Engineer: What part of the target does this binder cover?

Analyst: The target is a putative bacterial pterin-4-alpha-carbinolamine dehydratase. The binder, an 84-residue helical miniprotein, lays its first two helices over the end of a target helix, the following loop and neighbouring strand residues. All structures and binding effects here are computed and may be mistaken.

Engineer: The target sequence is: MATLSEQRCKPCREGGASLKGEALKAYAEQLNPDWDVVDEHHLRREFRFDDFRQALAFVNRVGELAEQENHHPDIYLGYGRVRIDLWTHKIGGLHENDFVLAAKIDRL

The starting binder is: SIYKLYEEHREIMAAIVMEQRKLAGDDEEAKEKIRKLVAKLKEVRRVAESDDPGAPEEMIKLMIESTALMLEASKYLAELAAAQ

Predicted starting complex, target first:
Amino acid sequence: MATLSEQRCKPCREGGASLKGEALKAYAEQLNPDWDVVDEHHLRREFRFDDFRQALAFVNRVGELAEQENHHPDIYLGYGRVRIDLWTHKIGGLHENDFVLAAKIDRL
Amino acid sequence: SIYKLYEEHREIMAAIVMEQRKLAGDDEEAKEKIRKLVAKLKEVRRVAESDDPGAPEEMIKLMIESTALMLEASKYLAELAAAQ
């Protein structure tokens, strides 16, 4: 089995159930512990940088990845900080794709 | 500074957690020890991100506590491996 970061995001069918409970926990335990699961609804991680230019460069790398995977986080850029919020809108919660993308973001 | 030390500690501890999880497999006691470590690491992060003037001293205390939890989990995993 490929690790999360080695997988590809797949088309998500509308109306599917979001990951909750033990299934969610199992996926979350495959991610860097700096990722938070918020309200069983979205993943969140904040990245720190020395300055705005470095943070902006990271945002651009995340953006390119999101386009490649056709799965897009909310990205919040501040001076020396980038927060990533990630969930699957079609199901209003967490999908395997969210964990795949989070693992790929960690490798950037 | 203490915040630079925190960033280095955070990176090392995250890597250790990921390795410990691989070693733990399905062992529930190992997994619980690792969960306690992760909860402590999140507590360190919460303090590091606060504006509290006492944050540096509290960060040191919590980082020491997280190291103790990391060592406890590692010791358990070593004993588990040795019992095979």

Each variant is compared with the incumbent, the best design so far. Are the binder substitutions E7D and K31R together deleterious to binding?

Analyst: No, they are predicted to be neutral, so the incumbent stays. In helix 1, D7 loses a faint contact with target R48. In helix 2, R31 turns a marginal contact with target E29 into a salt bridge, with no net benefit for the pair.

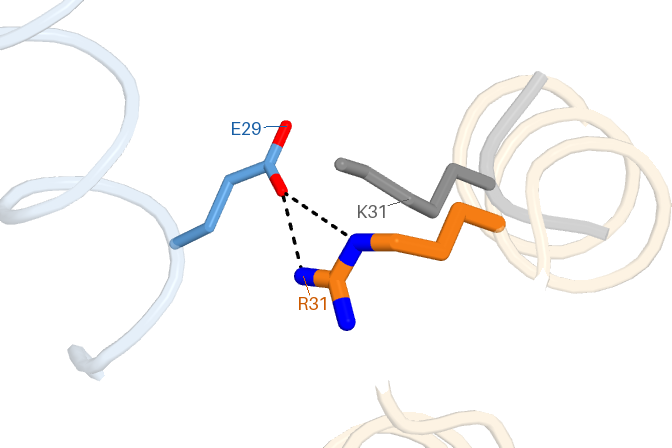
K31R beside target E29, with the old side chain gray, the new one orange and target residues blue. Only one of the repeated predictions is pictured each time, with dashes for its possible hydrogen bonds; some don't hold up in repeat predictions, and the text doesn't count them.

Engineer: Does R10E strengthen, weaken or preserve binding?

Analyst: Weakens, by this estimate. Binder R10, in helix 1, lies against target D34 and forms a salt bridge with it. Glutamate puts a negative charge beside that aspartate, which probably outweighs removing the repulsion between R10 and target R45.

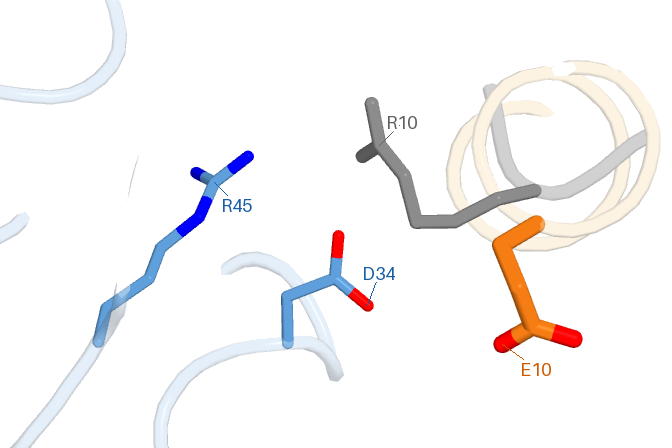
R10E with target D34 and R45.

Engineer: Is S74T likely to hurt the interaction?

Analyst: No, it is predicted to stay about the same. This position is in helix 3, and neither side chain keeps contact with the target. The substitution is not retained.

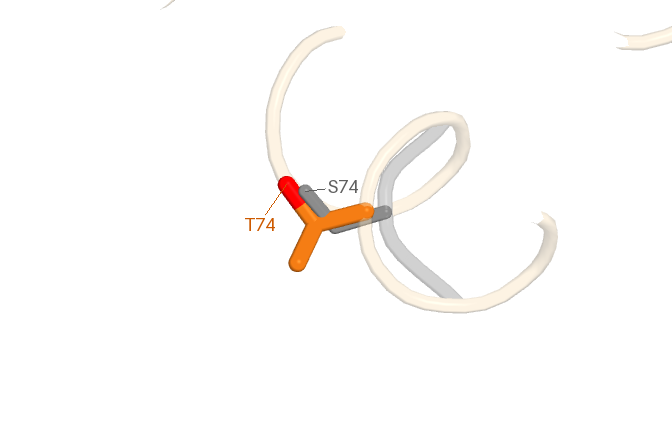
S74T, with no target residue near enough to draw.

Engineer: Is R45K with E58R deleterious?

Analyst: No, the pair is predicted to be advantageous and becomes the incumbent. In helix 2, K45 keeps the arginine's salt bridge to target D36 but loses its hydrogen bond to the D34 backbone. Binder K42 gains hydrogen bonds to the backbone of target P33 and W35, binder R35 settles against target E29, and binder E49 no longer sits close to the like-charged target E46. Position 58, in helix 3, makes no lasting contact either way. The smaller lysine may let its neighbours fit better, but neither substitution can be credited alone.

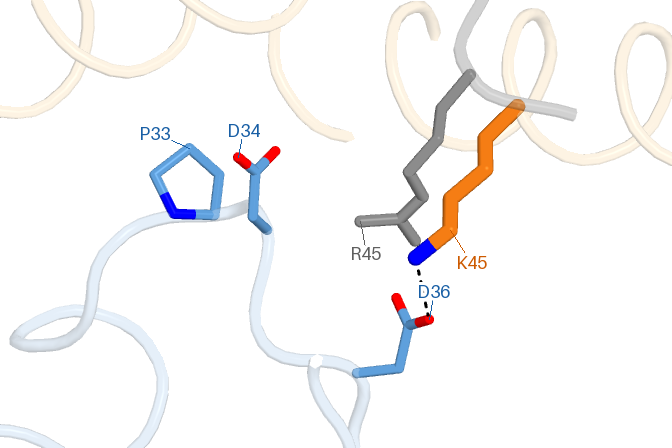
R45K with target P33, D34 and D36.

Engineer: What is your estimate for K42L?

Analyst: It greatly weakens predicted binding, leaving no reliable bound arrangement. Binder K42, in helix 2, makes those two backbone hydrogen bonds and a salt bridge to target D36. Leucine's side chain can supply none of these, so the lysine looks like an anchor.

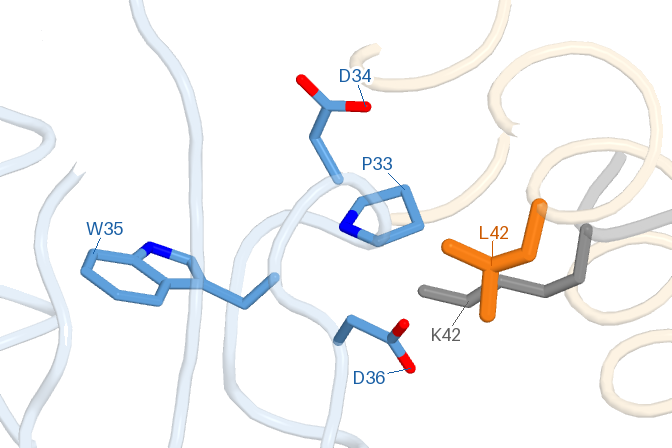
K42L with target P33, D34, W35 and D36.

Engineer: Is V17M likely to hurt?

Analyst: Yes, badly, according to the prediction, which cannot place this binder with confidence. Binder V17, in helix 1, rests against the ring of target P33. Methionine is also hydrophobic but longer, and probably overfills the space.

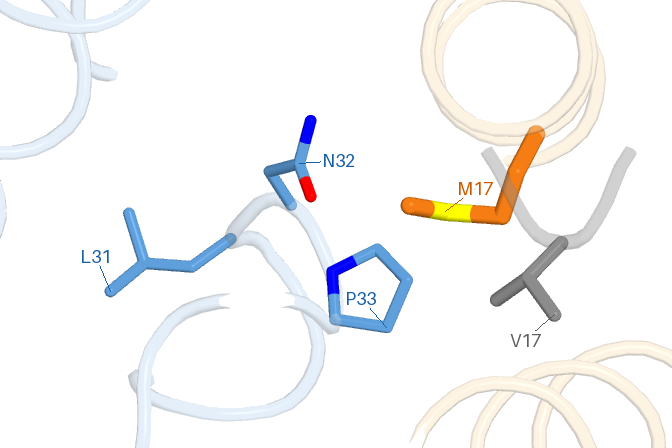
V17M with target L31, N32 and P33.

Engineer: Is R21Q deleterious?

Analyst: Yes, it is predicted to be. From helix 1, binder R21 lies against target E29 and hydrogen bonds to the backbones of E29 and L31, where the target helix ends. Glutamine keeps the E29 contacts but loses the L31 bond, perhaps because it has less reach and fewer donors.

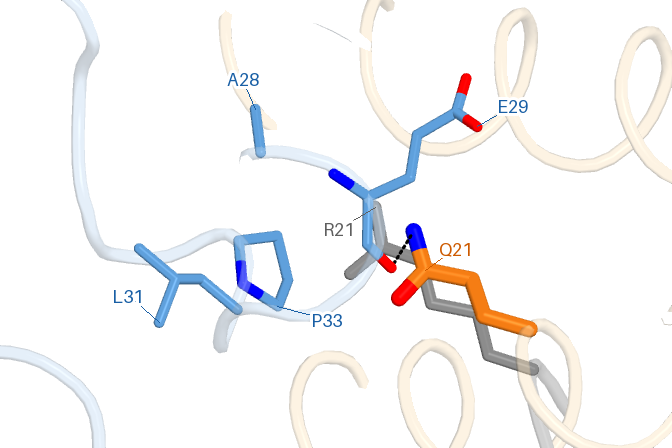
R21Q with target A28, E29, L31 and P33.

Engineer: Does R21N strengthen, weaken or preserve binding?

Analyst: Weakens, by this estimate. Asparagine likewise holds target E29 and misses L31. Binder R35 also stops packing against E29, and binder E49 again approaches target E46. A short amide seems a poor stand-in for arginine here.

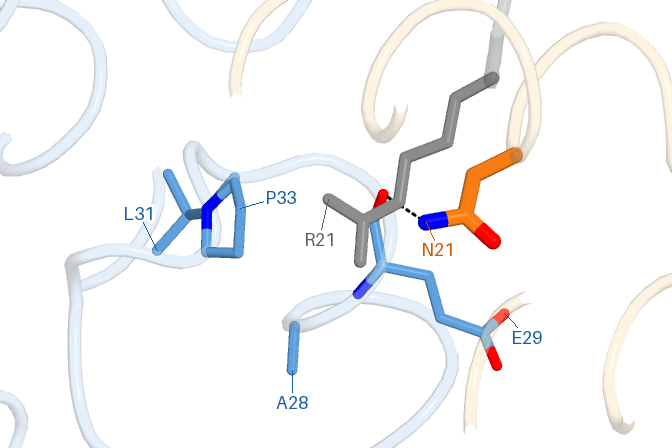
R21N with target A28, E29, L31 and P33.

Engineer: Would R10D hurt the interaction?

Analyst: Yes, that is the prediction. The arginine's packing and salt bridge with target D34 vanish, and aspartate finds no stable partner. The binder shifts, and its R35 no longer lies against target E29. Both acids tried here seem ill suited to facing D34.

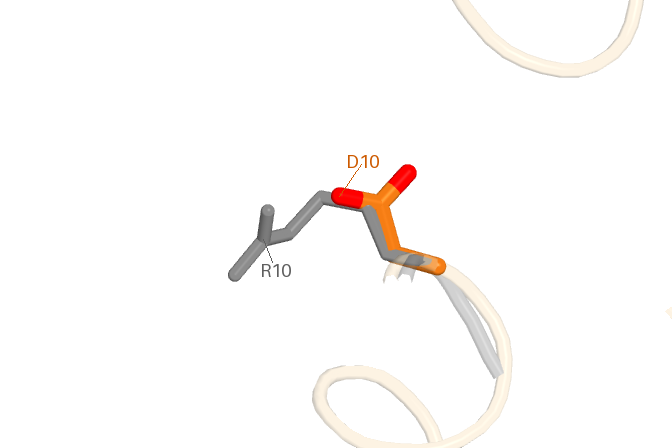
R10D, with the old binder laid onto the new pose and no target residue near enough to draw.

Engineer: Is R21V with E28K deleterious?

Analyst: Yes, the pair is expected to reduce binding. Valine cannot donate side-chain hydrogen bonds and only grazes target E29 and Q30. Binder position 28, in helix 2, has no persistent contact before or after. The lost arginine is the likelier cause, though this variant does not separate the two.

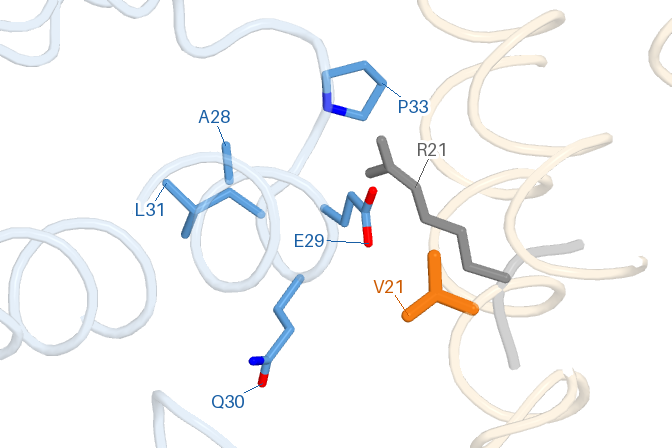
R21V with target A28, E29, Q30, L31 and P33.

Engineer: What is your estimate for E7S?

Analyst: It weakens predicted binding. Both glutamate and serine only brush target R48, so the contacts do not explain the loss.

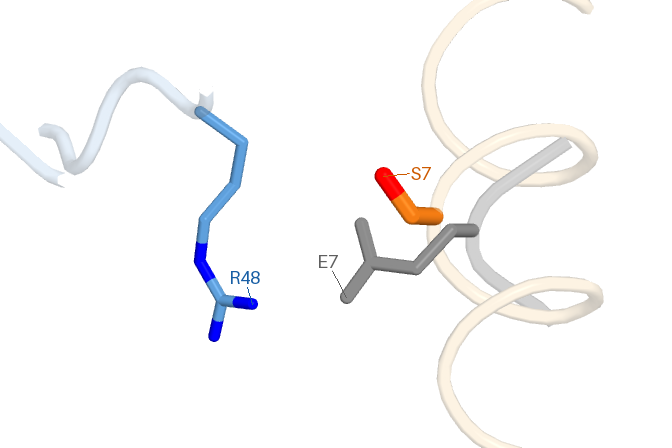
E7S with target R48.

Engineer: Is A14I likely to hurt?

Analyst: Yes, the predicted loss is large. Binder A14, in helix 1, sits against target P33. Isoleucine touches more of the loop, N32 through D34, but its neighbours lose out: binder R10 stops packing on target D34, V17 leaves P33, and K42 loses its bond to the W35 backbone. The added bulk probably props the surfaces apart.

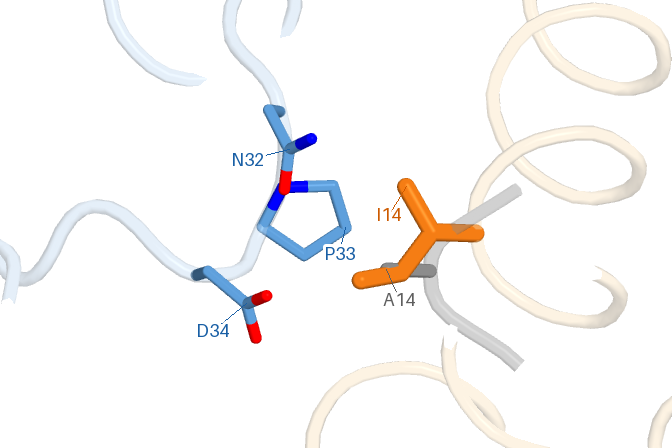
A14I with target N32, P33 and D34.

Engineer: Is K31F deleterious?

Analyst: No, it is predicted to be neutral, and the incumbent stands. Binder K31 scarcely reaches target E29, and phenylalanine makes no consistent contact. This position appears to contribute little.

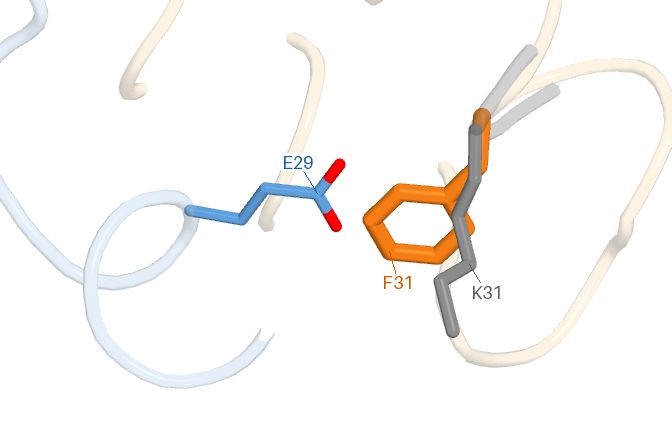
K31F with target E29.

Engineer: Does R10F strengthen, weaken or preserve binding?

Analyst: Strengthens, by this estimate, and it becomes the incumbent. Phenylalanine gives up the salt bridge to target D34 but lies against both P33 and D34, while binder K45 picks up a salt bridge to D34. Aromatic rings pair well with proline, so the gain may come from covering the loop more fully while another residue meets its charge.

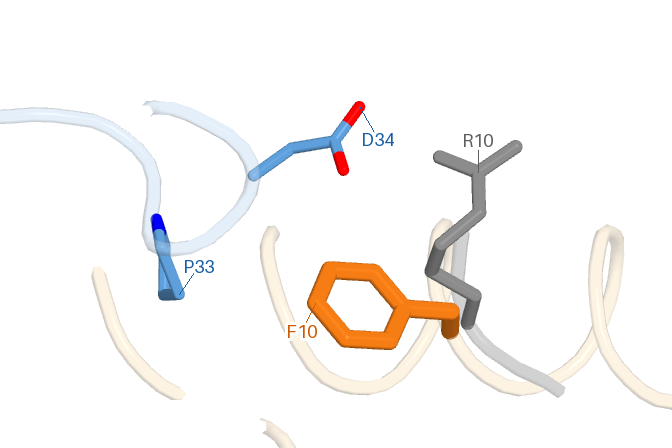
R10F with target P33 and D34.

Engineer: Would E7K with R21Y hurt the interaction?

Analyst: Yes, severely, in the prediction. In this incumbent, binder E7 packs against target R48 and forms a salt bridge with it, whereas lysine hardly touches it. Tyrosine still rests on target E29 but loses both of R21's backbone hydrogen bonds. Binder K31 gains a salt bridge to E29, and binder E49 nears target E46. The damage fits the other losses at position 21, but cannot be assigned to one substitution.

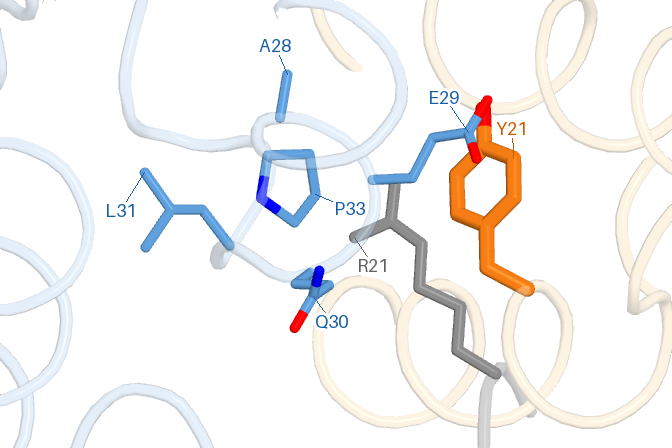
R21Y with target A28, E29, Q30, L31 and P33.

Engineer: Is E7R deleterious?

Analyst: No, it is predicted to be advantageous and becomes the incumbent. Position 7 trades its salt bridge with target R48 for one with target D34. Binder Y3 now lies against R48 and hydrogen bonds to it. Engaging both target residues may explain the gain.

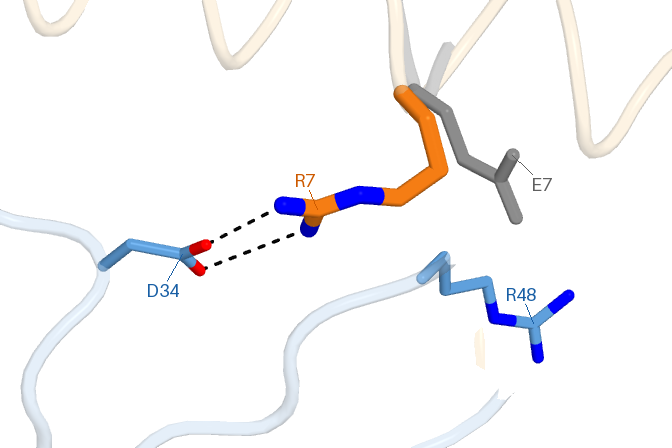
E7R with target D34 and R48.

Engineer: What is your estimate for M18Q with K45M?

Analyst: They greatly weaken predicted binding, and no dependable pose emerges. Binder M18, in helix 1, packs against target L31 and N32, and glutamine makes that contact more polar. Binder K45 by now has a hydrogen bond to the target D34 backbone and salt bridges to D34 and D36, which methionine cannot replace. Either change could be responsible.

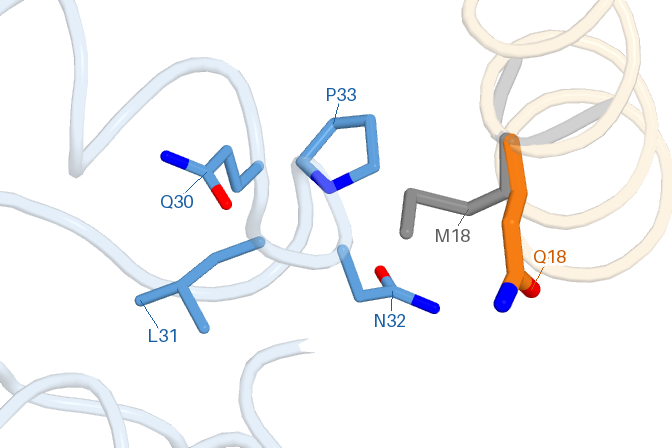
M18Q with target Q30, L31, N32 and P33, the variant laid onto the earlier design's pose.

Engineer: Which design comes out best overall?

Analyst: The one carrying E7R, R10F, R45K and E58R. It is predicted to bind far better than the start, with a confidently modelled interface.

Its sequence is: SIYKLYREHFEIMAAIVMEQRKLAGDDEEAKEKIRKLVAKLKEVKRVAESDDPGAPERMIKLMIESTALMLEASKYLAELAAAQ

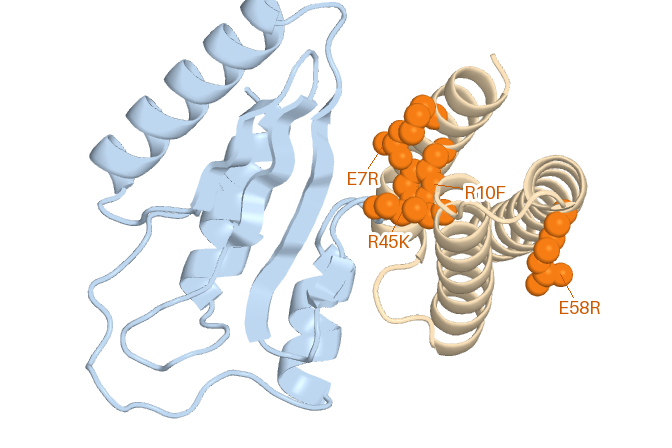
The final complex, with the target pale blue, the binder pale orange and side chains that differ from the start as orange spheres.

Engineer: So what does this target want from a binder?

Analyst: The predictions favor a close nonpolar fit around target P33, surrounded by positive side chains. On the binder, that means an aromatic ring at 10, small A14 and compact V17, with V38 also against the proline and M18 against target L31 and N32.

They favor long, positive hydrogen-bond donors for the target's exposed backbone and acids: binder R21 for the E29 and L31 backbone, K42 for the P33 and W35 backbone and D36, and R7 for D34. Binder K45 bridges D34 and D36, R35 pairs with E29, and Y3 meets R48, though none of these three is varied alone. Binder positions 31 and 74 appear tolerant.

The predictions argue against acids at binder position 10, extra bulk at 14 or 17, and giving up R21 or K42. An added contact seems worthwhile only when the surrounding side chains can keep their hold on the loop.